# Reshaping a nanobody against a bacterial ABC transporter domain

The surface this nanobody covers is mostly helical, with leucines, a valine and a loop tyrosine lying among charged arginines and glutamates. It belongs to a bacterial ABC transporter domain-containing protein.

Target sequence: MKSIRIKDLSFAYQLENPIFTNASLELPFNEITFLKGANGSGKTTLCRILSGLEKRYIGSININNLNFKPFSFTERAKSIIYLKQEPLSNVVAATPEDDLTLWQHGFDKHPNESSSELRKRVMERLRIKDLKDKPFWELSGGQVKRIGLAALLINYDKYWILDEPISGLDNTLIRIFIEILEERKTLGKGCLIISHKEDKILNLIDKSYLIQNEHIEQIARKF

Starting nanobody: QVQLQESGGGLVQAGGSLRLSCAASGSISSIIAMGWYRQAPGKQRELVAVITEFGTKYADSVKGRFTISRDNAKNTVYLQMDSLRPEDTAVYYCNARRVGRSTKQYWGQGTQVTVSS

Modelled complex:
């Protein structure tokens, strides 16, 4: 079974203010896992650790029984994709077409032709095809958010780590996101959703954790 | 509201091939997944393959032998079954999943596939 296993994770930016103390959890790639926490509880810090942006932790993180810590960006990108809360923080190229190409292949020399057709279909589904060549500074926050959803859909076979993915979405986009999650469950694929609220997706969640007081504990879903 | 019409079953010798078809009609705009299940005599109905806009899933017993595909213009899914074995003998049912206030499933009438040794 493909998973991320986190064991006895400890981390602090400042020694006197620990973020995590011996935190452990498992993230099966075939389940939708919800991580609940208040602002400042360490949610973004966990995302930074899992995406490889922060490496100064104690404990172990394994992807499919392989130690994650020495992985290059390219090696991590074969298994996981991380969507940050702030829409523009996810942007790495000037236009949506170029950005999605980089999201799809990472650091490959050439996209294959089937990859180009997938990008086209995804853009049509999210109604952003007419934006493909527009500079990001000309796009609204909602349009940039749709491009973030497109990045997930073109990386469908990877595990998704989603930081506050519903925040700032209008009702139409929330419905689209829920449809995407339902479709994903049908294929036996999952994600990590990190948020302070779960009410819109409660019936889709397979497992929940609470991050609080330097610890991460499995909890029952709230009704 | 969603009607599913299957075709393409029959009798085939082991090692042979069949292609099943399932055409969807009615309120099809909200269908997120279509697929095939099968039920052998005395056994539970089991997933064979499912297809969505963004991927496929196969039962382990059919991986590499069966291929699911979709023709969006005809709202039809196909199951290409190659290297058939006697244990593939079953009634094959088309399935569709539709999103609304709650996800609903729709089933076809079933088509018999018989693989002789």
């Amino acid at each position: 079974m493909k998973s991320i296993r986190i064991k006895d994770l400890s981390f602090a930016y400042q020694l006197e203010n620990p973020i995590f103390t011996n935190a452990s959890l498992e993230l099966p790639f075939n389940e939708i896992t919800f991580l609940k926490g208040a602002n400042g509880s360490g949610k973004t810090t966990l995302c930074r650790i899992l995406s490889g942006l922060e490496k100064r932790y104690i404990g172990s993180i394994n992807i499919n029984n392989l130690n994650f810590k020495p992985f290059s960006f390219t090696e991590r990108a074969k298994s996981i994709i991380y969507l940050k809360q702030e829409p523009l923080s996810n942007v790495v190229a000037a236009t949506p077409e170029d950005d999605l190409t980089l999201w799809q292949h990472g650091f490959d020399k050439h996209p294959n032709e089937s990859s180009s057709e997938l990008r086209k279909r995804v853009m049509e589904r999210l109604r952003i095809k007419d934006l493909k060549d527009k500079p990001f500074w000309e796009l609204s926050g909602g349009q940039v958010k749709r491009i973030g959803l497109a990045a997930l859909l073109i990386n469908y076979d990877k595990y998704w780590i989603l930081d506050e993915p519903i925040s700032g979405l209008d009702n139409t986009l929330i419905r689209i996101f829920i449809e995407i999650l339902e479709e994903r469950k049908t294929l036996g694929k999952g994600c990590l959703i990190i948020s302070h609220k779960e009410d819109k997706i409660l019936n889709l969640i397979d497992k929940s954790y609470l991050i609080q007081n330097e610890h991460i504990e499995q909890i029952a879903r709230k009704f | 509201q969603v009607q599913l019409q299957e075709s393409g079953g029959g009798l085939v010798q082991a090692g042979g091939s069949l292609r099943l078809s399932c055409a969807a009609s009615g309120s099809i705009s909200s269908i997120i997944a279509m697929g095939w299940y099968r039920q052998a005599p005395g056994k539970q109905r089991e997933l064979v393959a499912v297809i969505t806009e963004f991927g496929t899933k196969y039962a382990d017993s059919v991986k590499g032998r069966f291929t699911i595909s979709r023709d969006n213009a005809k709202n039809t899914v196909y199951l290409q079954m190659d290297s058939l074995r006697p244990e593939d003998t079953a009634v094959y049912y088309c399935n569709a999943r539709r999103v609304g206030r709650s996800t609903k499933q729709y089933w076809g009438q079933g088509t018999q596939v018989t693989v002789s040794s």

Nothing here is measured: every structure and every effect on binding comes from computational prediction. Residues are numbered sequentially along each chain, not by an antibody scheme.

At the outset, the nanobody's CDR2 meets the target around R125, Y156 and L187, while CDR1 and CDR3 lie near target E182. Each design mutates the current lead, meaning the best nanobody so far.

## 1. F54→M/G55→Y

What happens if CDR2 trades its ring at 54 for methionine and gains a tyrosine next door? F54→M/G55→Y is predicted to impair binding, so the starting nanobody remains the current lead.

Binder F54 originally rests against target V122, R125, L153, Y156 and E183, while G55 only grazes target L187. The mutant cannot be placed reliably, leaving no new contacts to tell us which mutation is responsible.

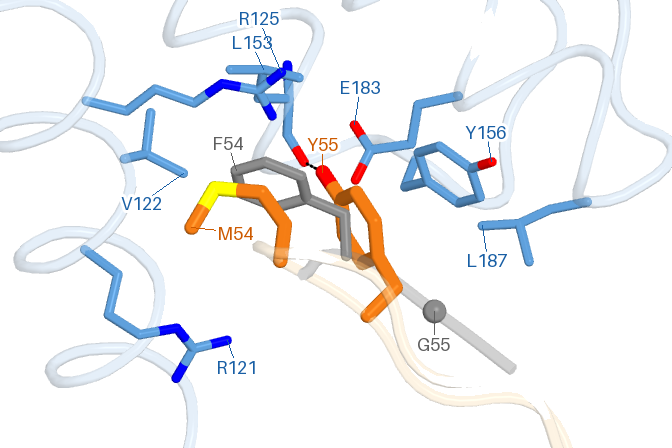
F54→M/G55→Y, with old side chains in gray, new ones in orange, and target residues including V122, Y156 and L187 in blue. The close-ups each come from a single predicted structure, whose polar contacts are dashed; the discussion ignores those that don't recur across predictions.

## 2. I32→Y/T52→K

How does the nanobody fare with tyrosine in CDR1 and lysine in CDR2? Predicted affinity is lower with I32→Y/T52→K, and neither mutation is kept.

In the current lead, I32 lies against target E182 and E183, and T52 against target E183 and L187. Both replacements are larger, so crowding is plausible, but this design yields no trustworthy arrangement in which to check.

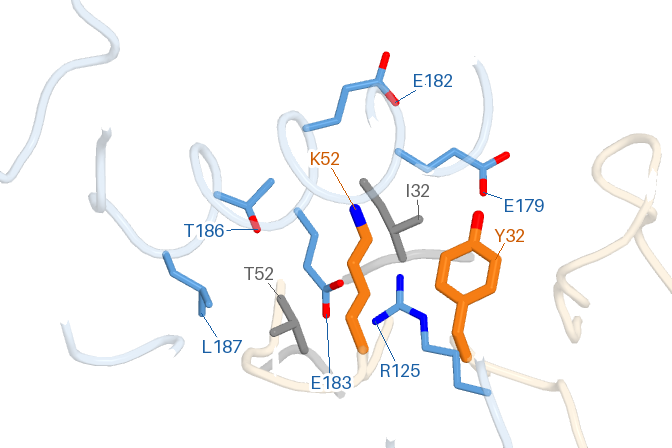
I32→Y/T52→K beside target E182, E183, T186 and L187.

## 3. F54→G/V99→A

Suppose one side chain disappears from CDR2 and another shrinks in CDR3: what follows? F54→G/V99→A leaves predicted affinity about the same, and the current lead stands.

The ring's contacts give way to a backbone hydrogen bond from G54 to target E183, and binder position 99 stays peripheral. Binder E53 also loses its salt bridge to target R125, and binder T103 its hydrogen bond to target E182. The contacts do not readily explain why so much loss costs so little.

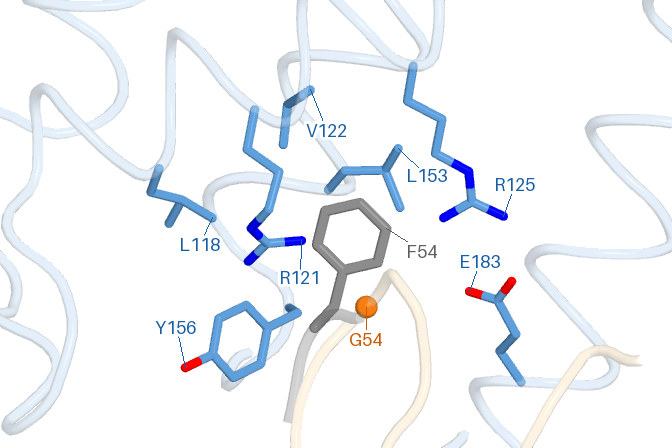
F54→G among target V122, R125, L153, Y156 and E183.

## 4. I32→L/V99→K

What about leucine at CDR1 position 32 together with lysine at CDR3 position 99? Predicted affinity rises sharply, and I32→L/V99→K becomes the current lead.

L32 meets target E182 and E183 as isoleucine does, and K99 only skims target E179 and E182. The backbone of binder G100 replaces T103 as the hydrogen-bond partner of target E182. A positive charge near these glutamates may help, as may a resettled CDR3, but neither mutation can be credited alone.

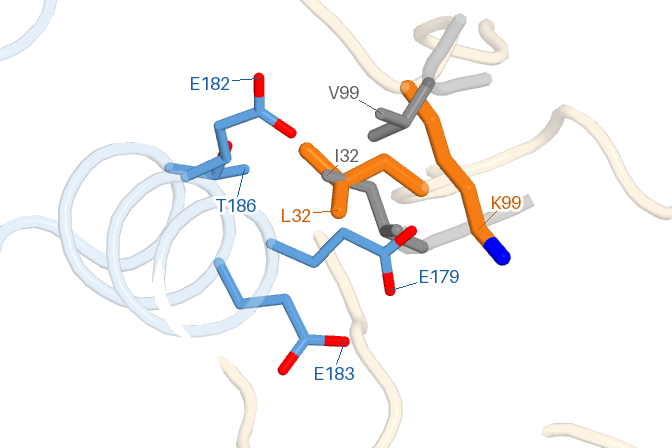
I32→L/V99→K with target E179, E182, E183 and T186.

## 5. E53→R

What does reversing a charge in CDR2 do? E53→R is expected to reduce affinity greatly, so glutamate stays.

Binder E53 forms a salt bridge with target R125 and a backbone hydrogen bond with target R121, although it also sits near the like charge of target E183. The arginine mutant has no dependable placement. Facing the target's arginines with another positive charge probably outweighs any relief from the neighboring acid.

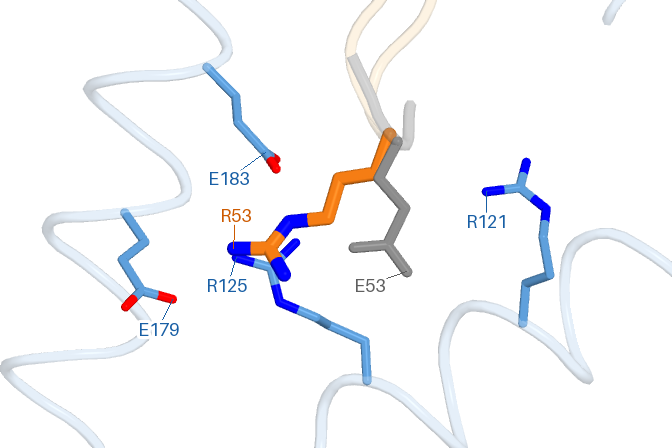
E53→R laid onto the earlier design's pose, near target R121, R125, E179 and E183.

## 6. T52→L

How does leucine compare with threonine at CDR2 position 52? The modelled interaction gets much weaker with T52→L, which is set aside.

Both side chains contact target E183, T186 and L187, and binder F54 even gains contact with target L118. The list of neighbors therefore does not explain the drop. Leucine may simply be too bulky to sit comfortably here.

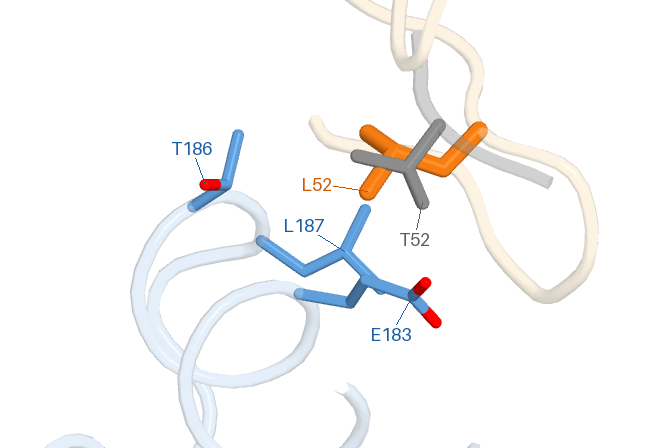
T52→L against target E183, T186 and L187.

## 7. T52→S/T56→D

And if two CDR2 threonines become serine and aspartate? Predicted affinity holds roughly steady with T52→S/T56→D, and the current lead is unchanged.

S52 stays against target E183 and L187, adding a hydrogen bond to the glutamate while giving up target T186. D56 remains at the fringe, near target L187 and K189. Binder F54 picks up target L118 and E183, and binder E53 no longer sits close to that glutamate. A smaller residue at 52 seems tolerable, at least in this pairing.

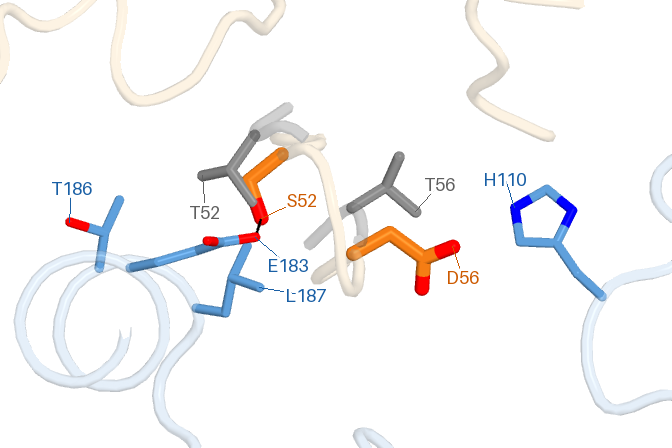
T52→S/T56→D near target E183, T186 and L187.

## 8. F54→N

What comes of putting a small amide at position 54? With F54→N, predicted affinity falls steeply, and phenylalanine is retained.

In the current lead, the ring lies against target R121, V122, L153 and Y156. Asparagine exchanges these for a hydrogen bond to target E183, while binder E53 settles against target R125. Since glycine is tolerated in design 3, albeit in another background, losing the ring may not be the whole story. Taking a polar amide out of water beside a hydrophobic patch may carry its own cost.

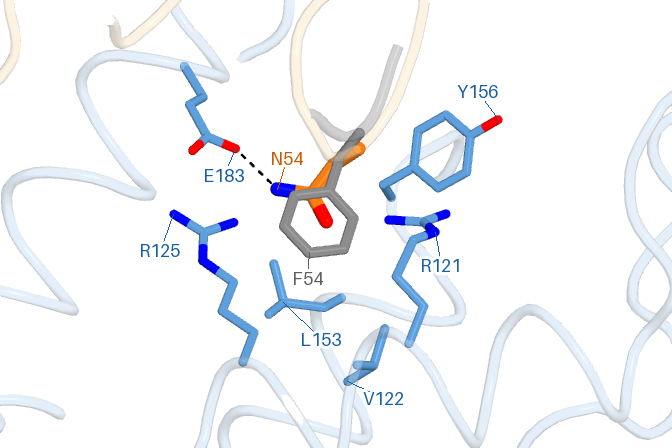
F54→N with target R121, V122, L153, Y156 and E183.

## 9. G100→S/R101→K

Where do two conservative CDR3 mutations take us? G100→S/R101→K is expected to reduce affinity and is not carried forward.

Serine preserves the backbone hydrogen bond to target E182. Binder R101 brushes target E182 and N203, whereas lysine brushes only E182. That small difference hardly explains the result; glycine's flexibility or arginine's reach could matter.

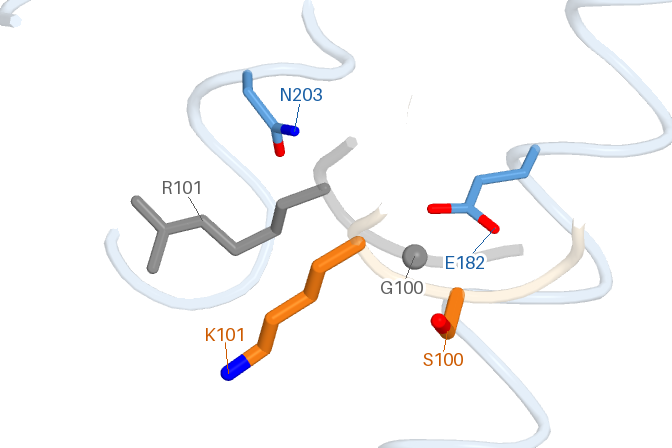
G100→S/R101→K beside target E182 and N203.

## 10. T52→V

What if the hydroxyl of binder T52 becomes a methyl group? T52→V is predicted to improve binding and joins the current lead.

Valine keeps the contacts with target E183, T186 and L187, and binder V50 now reaches that leucine too. Valine has threonine's branched shape but is nonpolar, which probably suits target L187. Taken with the serine and leucine designs, this suggests a site that rewards hydrophobicity only within a tight size limit.

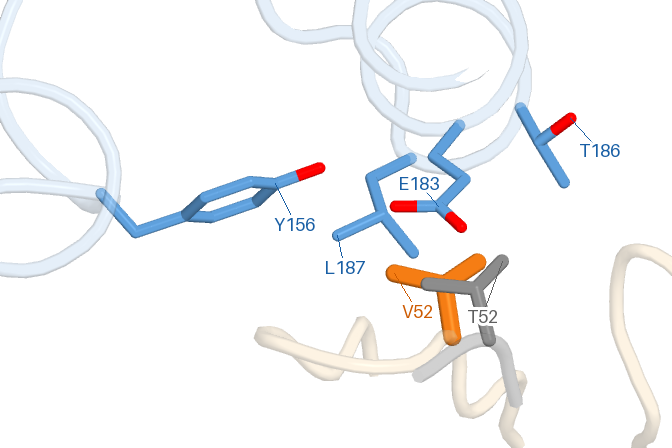
T52→V among target Y156, E183, T186 and L187.

## 11. F54→M/G100→L

How does methionine at 54 behave when paired with leucine in CDR3? F54→M/G100→L makes no appreciable difference to predicted affinity, so neither is adopted.

M54 retains target L153 and Y156 but shifts from L118, R121, V122 and R125 toward I180, E183, R184 and L187, with a backbone hydrogen bond to E183. These gains may offset the loss of binder E53's salt bridge and binder V50's contact with target L187. L100 keeps the backbone hydrogen bond to target E182, which evidently does not require glycine.

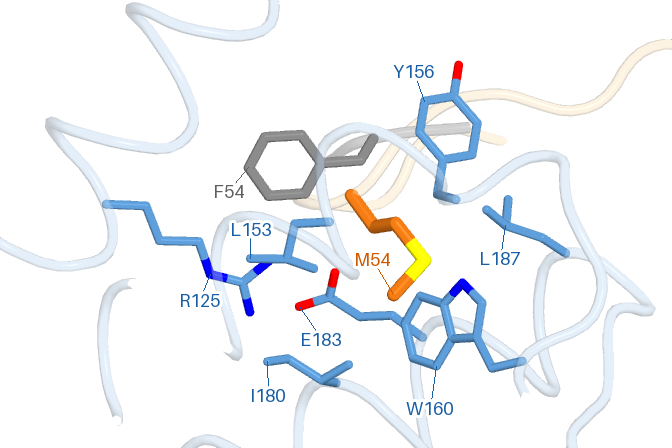
F54→M with target L153, Y156, I180, E183 and L187.

## 12. F54→L/G55→F

What results from leucine at 54 and phenylalanine at 55? The modelled interaction gets stronger, making F54→L/G55→F part of the current lead.

Before the change, binder F54 spans target L118, R121, V122, R125, L153 and Y156, with G55 scarcely involved. Now L54 covers target R121, V122 and R125, while F55 covers target L118, L153 and Y156. Two hydrophobic side chains may fit this patch more snugly than one. The similar pair in design 1 goes the other way, so the exact side chains or the background appear to matter.

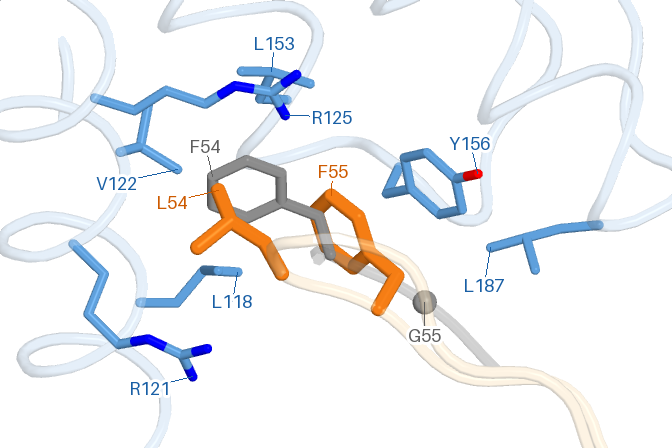
F54→L/G55→F against target L118, R121, V122, R125, L153 and Y156.

## 13. R97→K

What is the effect of exchanging one positive residue for another in CDR3? Predicted affinity is essentially unchanged by R97→K, and arginine stays.

Lysine makes fuller contact with target T186, which arginine only grazes, but binder R101 loses its contact with target N203. The gain and the loss may cancel.

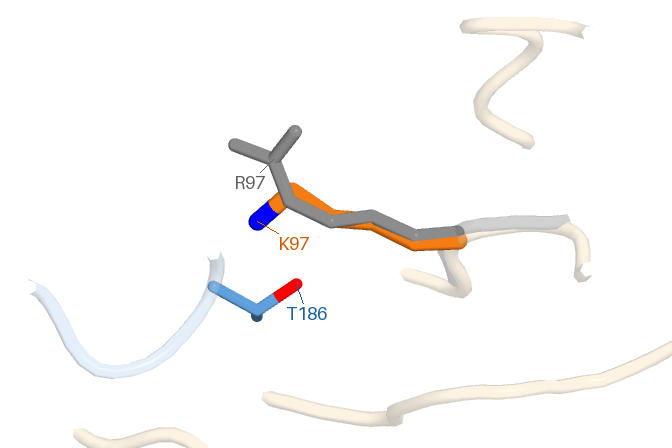
R97→K next to target T186.

## 14. L32→K/L54→Q

How does the interface respond when two leucines become lysine and glutamine? L32→K/L54→Q is predicted to impair binding severely, and both leucines remain.

L32 lies along target E182 and E183, and L54 along target R121, V122 and R125. Those charged residues also have hydrocarbon stems, which leucine may cover better than a polar replacement can. No convincing complex emerges for the mutant, and the two effects cannot be separated.

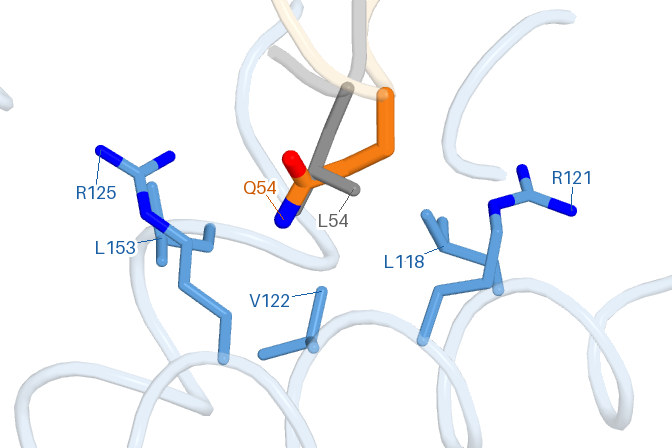
L54→Q near target L118, R121, V122, R125 and L153.

## 15. F55→M

What changes when methionine replaces the ring at 55? Predicted affinity is far lower for F55→M, so the current lead keeps phenylalanine.

F55 sits against target L118, L153 and Y156, whereas the mutant's position on the target is uncertain. Methionine is hydrophobic too, so this single mutation suggests that, with leucine at 54, the patch favors the broad, rigid face of a phenyl ring.

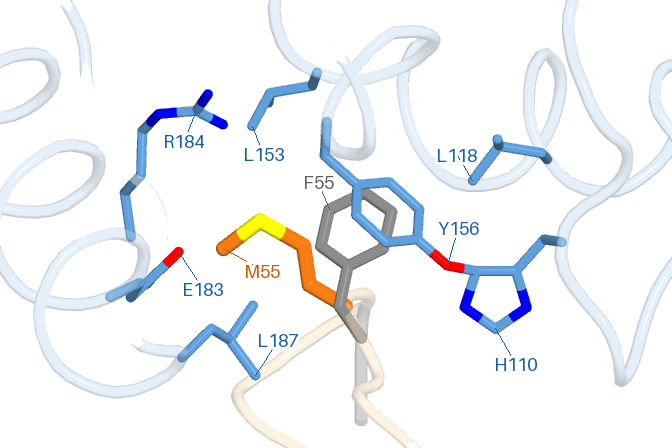
F55→M among target L118, L153, Y156 and L187.

## 16. L54→Y/T56→S

What would you expect from tyrosine at 54 and serine at 56? The modelled interaction gets far weaker with L54→Y/T56→S, and the pair is dropped.

Y54 contacts target L118, R121 and V122 but leaves R125, while binder position 56 stays marginal. Binder V52 and F55 gain target T186 and L187, respectively. However, binder E53 loses its salt bridge, and binder V50 and K99 lose their contacts with target L187 and E179. A second ring beside F55 may displace the wider interface, though serine's share is unknown.

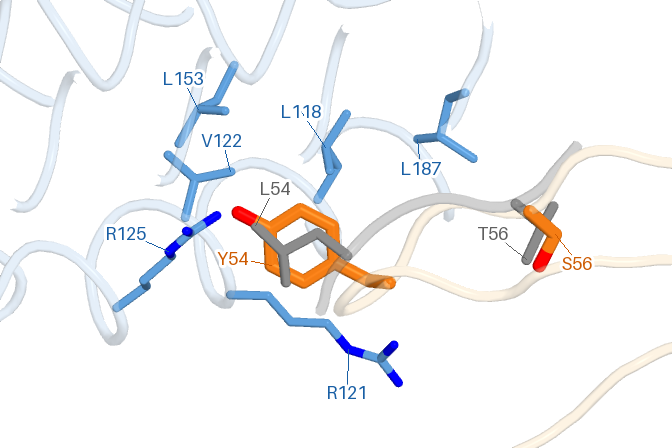
L54→Y/T56→S with target L118, R121, V122, R125 and L187.

## 17. L54→E/T56→L

How do glutamate at 54 and leucine at 56 fare? L54→E/T56→L is expected to reduce affinity substantially, leaving the current lead in place.

L54 contacts target V122 as well as R121 and R125, while T56 hardly reaches target L187. Glutamate could in principle pair with the arginines, but it would also bring charge against the valine. That explanation is tentative, because the mutant finds no reliable binding mode and carries a second mutation.

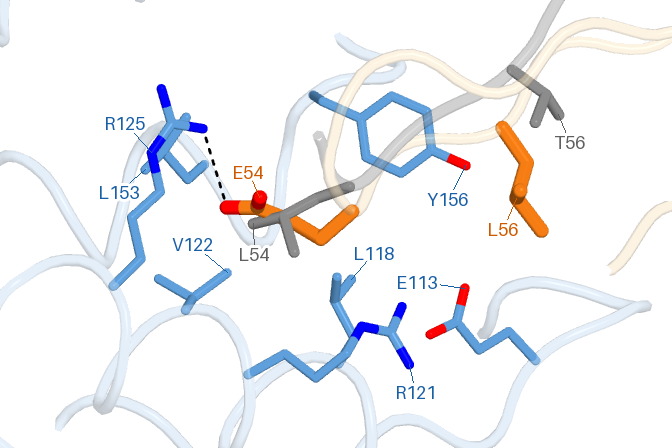
L54→E/T56→L near target L118, R121, V122 and R125.

## What this target wants from a binder

The best nanobody overall is design 12, carrying I32→L/T52→V/F54→L/G55→F/V99→K. Its predicted affinity is far higher than the starting nanobody's, and its interface is modelled with confidence.

Final nanobody: QVQLQESGGGLVQAGGSLRLSCAASGSISSILAMGWYRQAPGKQRELVAVIVELFTKYADSVKGRFTISRDNAKNTVYLQMDSLRPEDTAVYYCNARRKGRSTKQYWGQGTQVTVSS

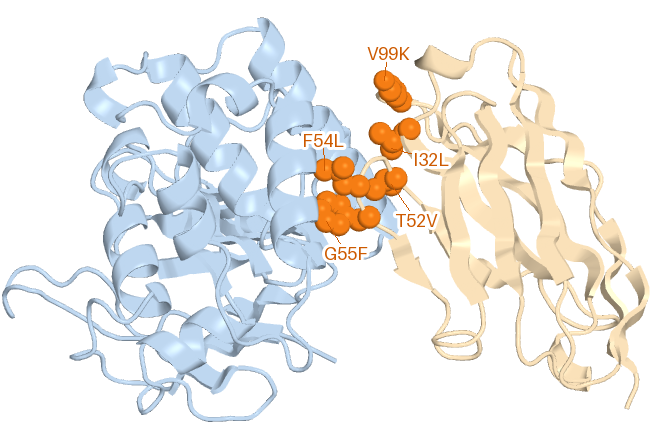
The whole final complex, with the target in pale blue, the binder in pale orange and side chains that differ from the start as orange spheres.

The predictions favor an interface carried largely by CDR2. A compact, nonpolar valine at 52 joins binder V50 and K57 around target L187. Glutamate at 53 pairs with target R125. Leucine at 54 covers target V122 and the nearby arginines, and phenylalanine at 55 covers target L118, L153 and Y156.

Along the target's acidic stretch, they favor leucine at 32 together with lysine at 99. In the final model, L32 lies against target E182 and E183, K99 forms a salt bridge with target E179, the G100 backbone hydrogen-bonds to target E182, and R101 rests on target N203.

The predictions argue against leucine's extra bulk at 52, a positive charge at 53, asparagine at 54 and methionine in place of the ring at 55. Glutamine, glutamate and tyrosine at 54, and lysine or tyrosine at 32, also look unfavorable, though each appears only alongside another mutation. Overall, the modelled surface prefers closely fitted hydrophobic side chains with complementary charges beside them.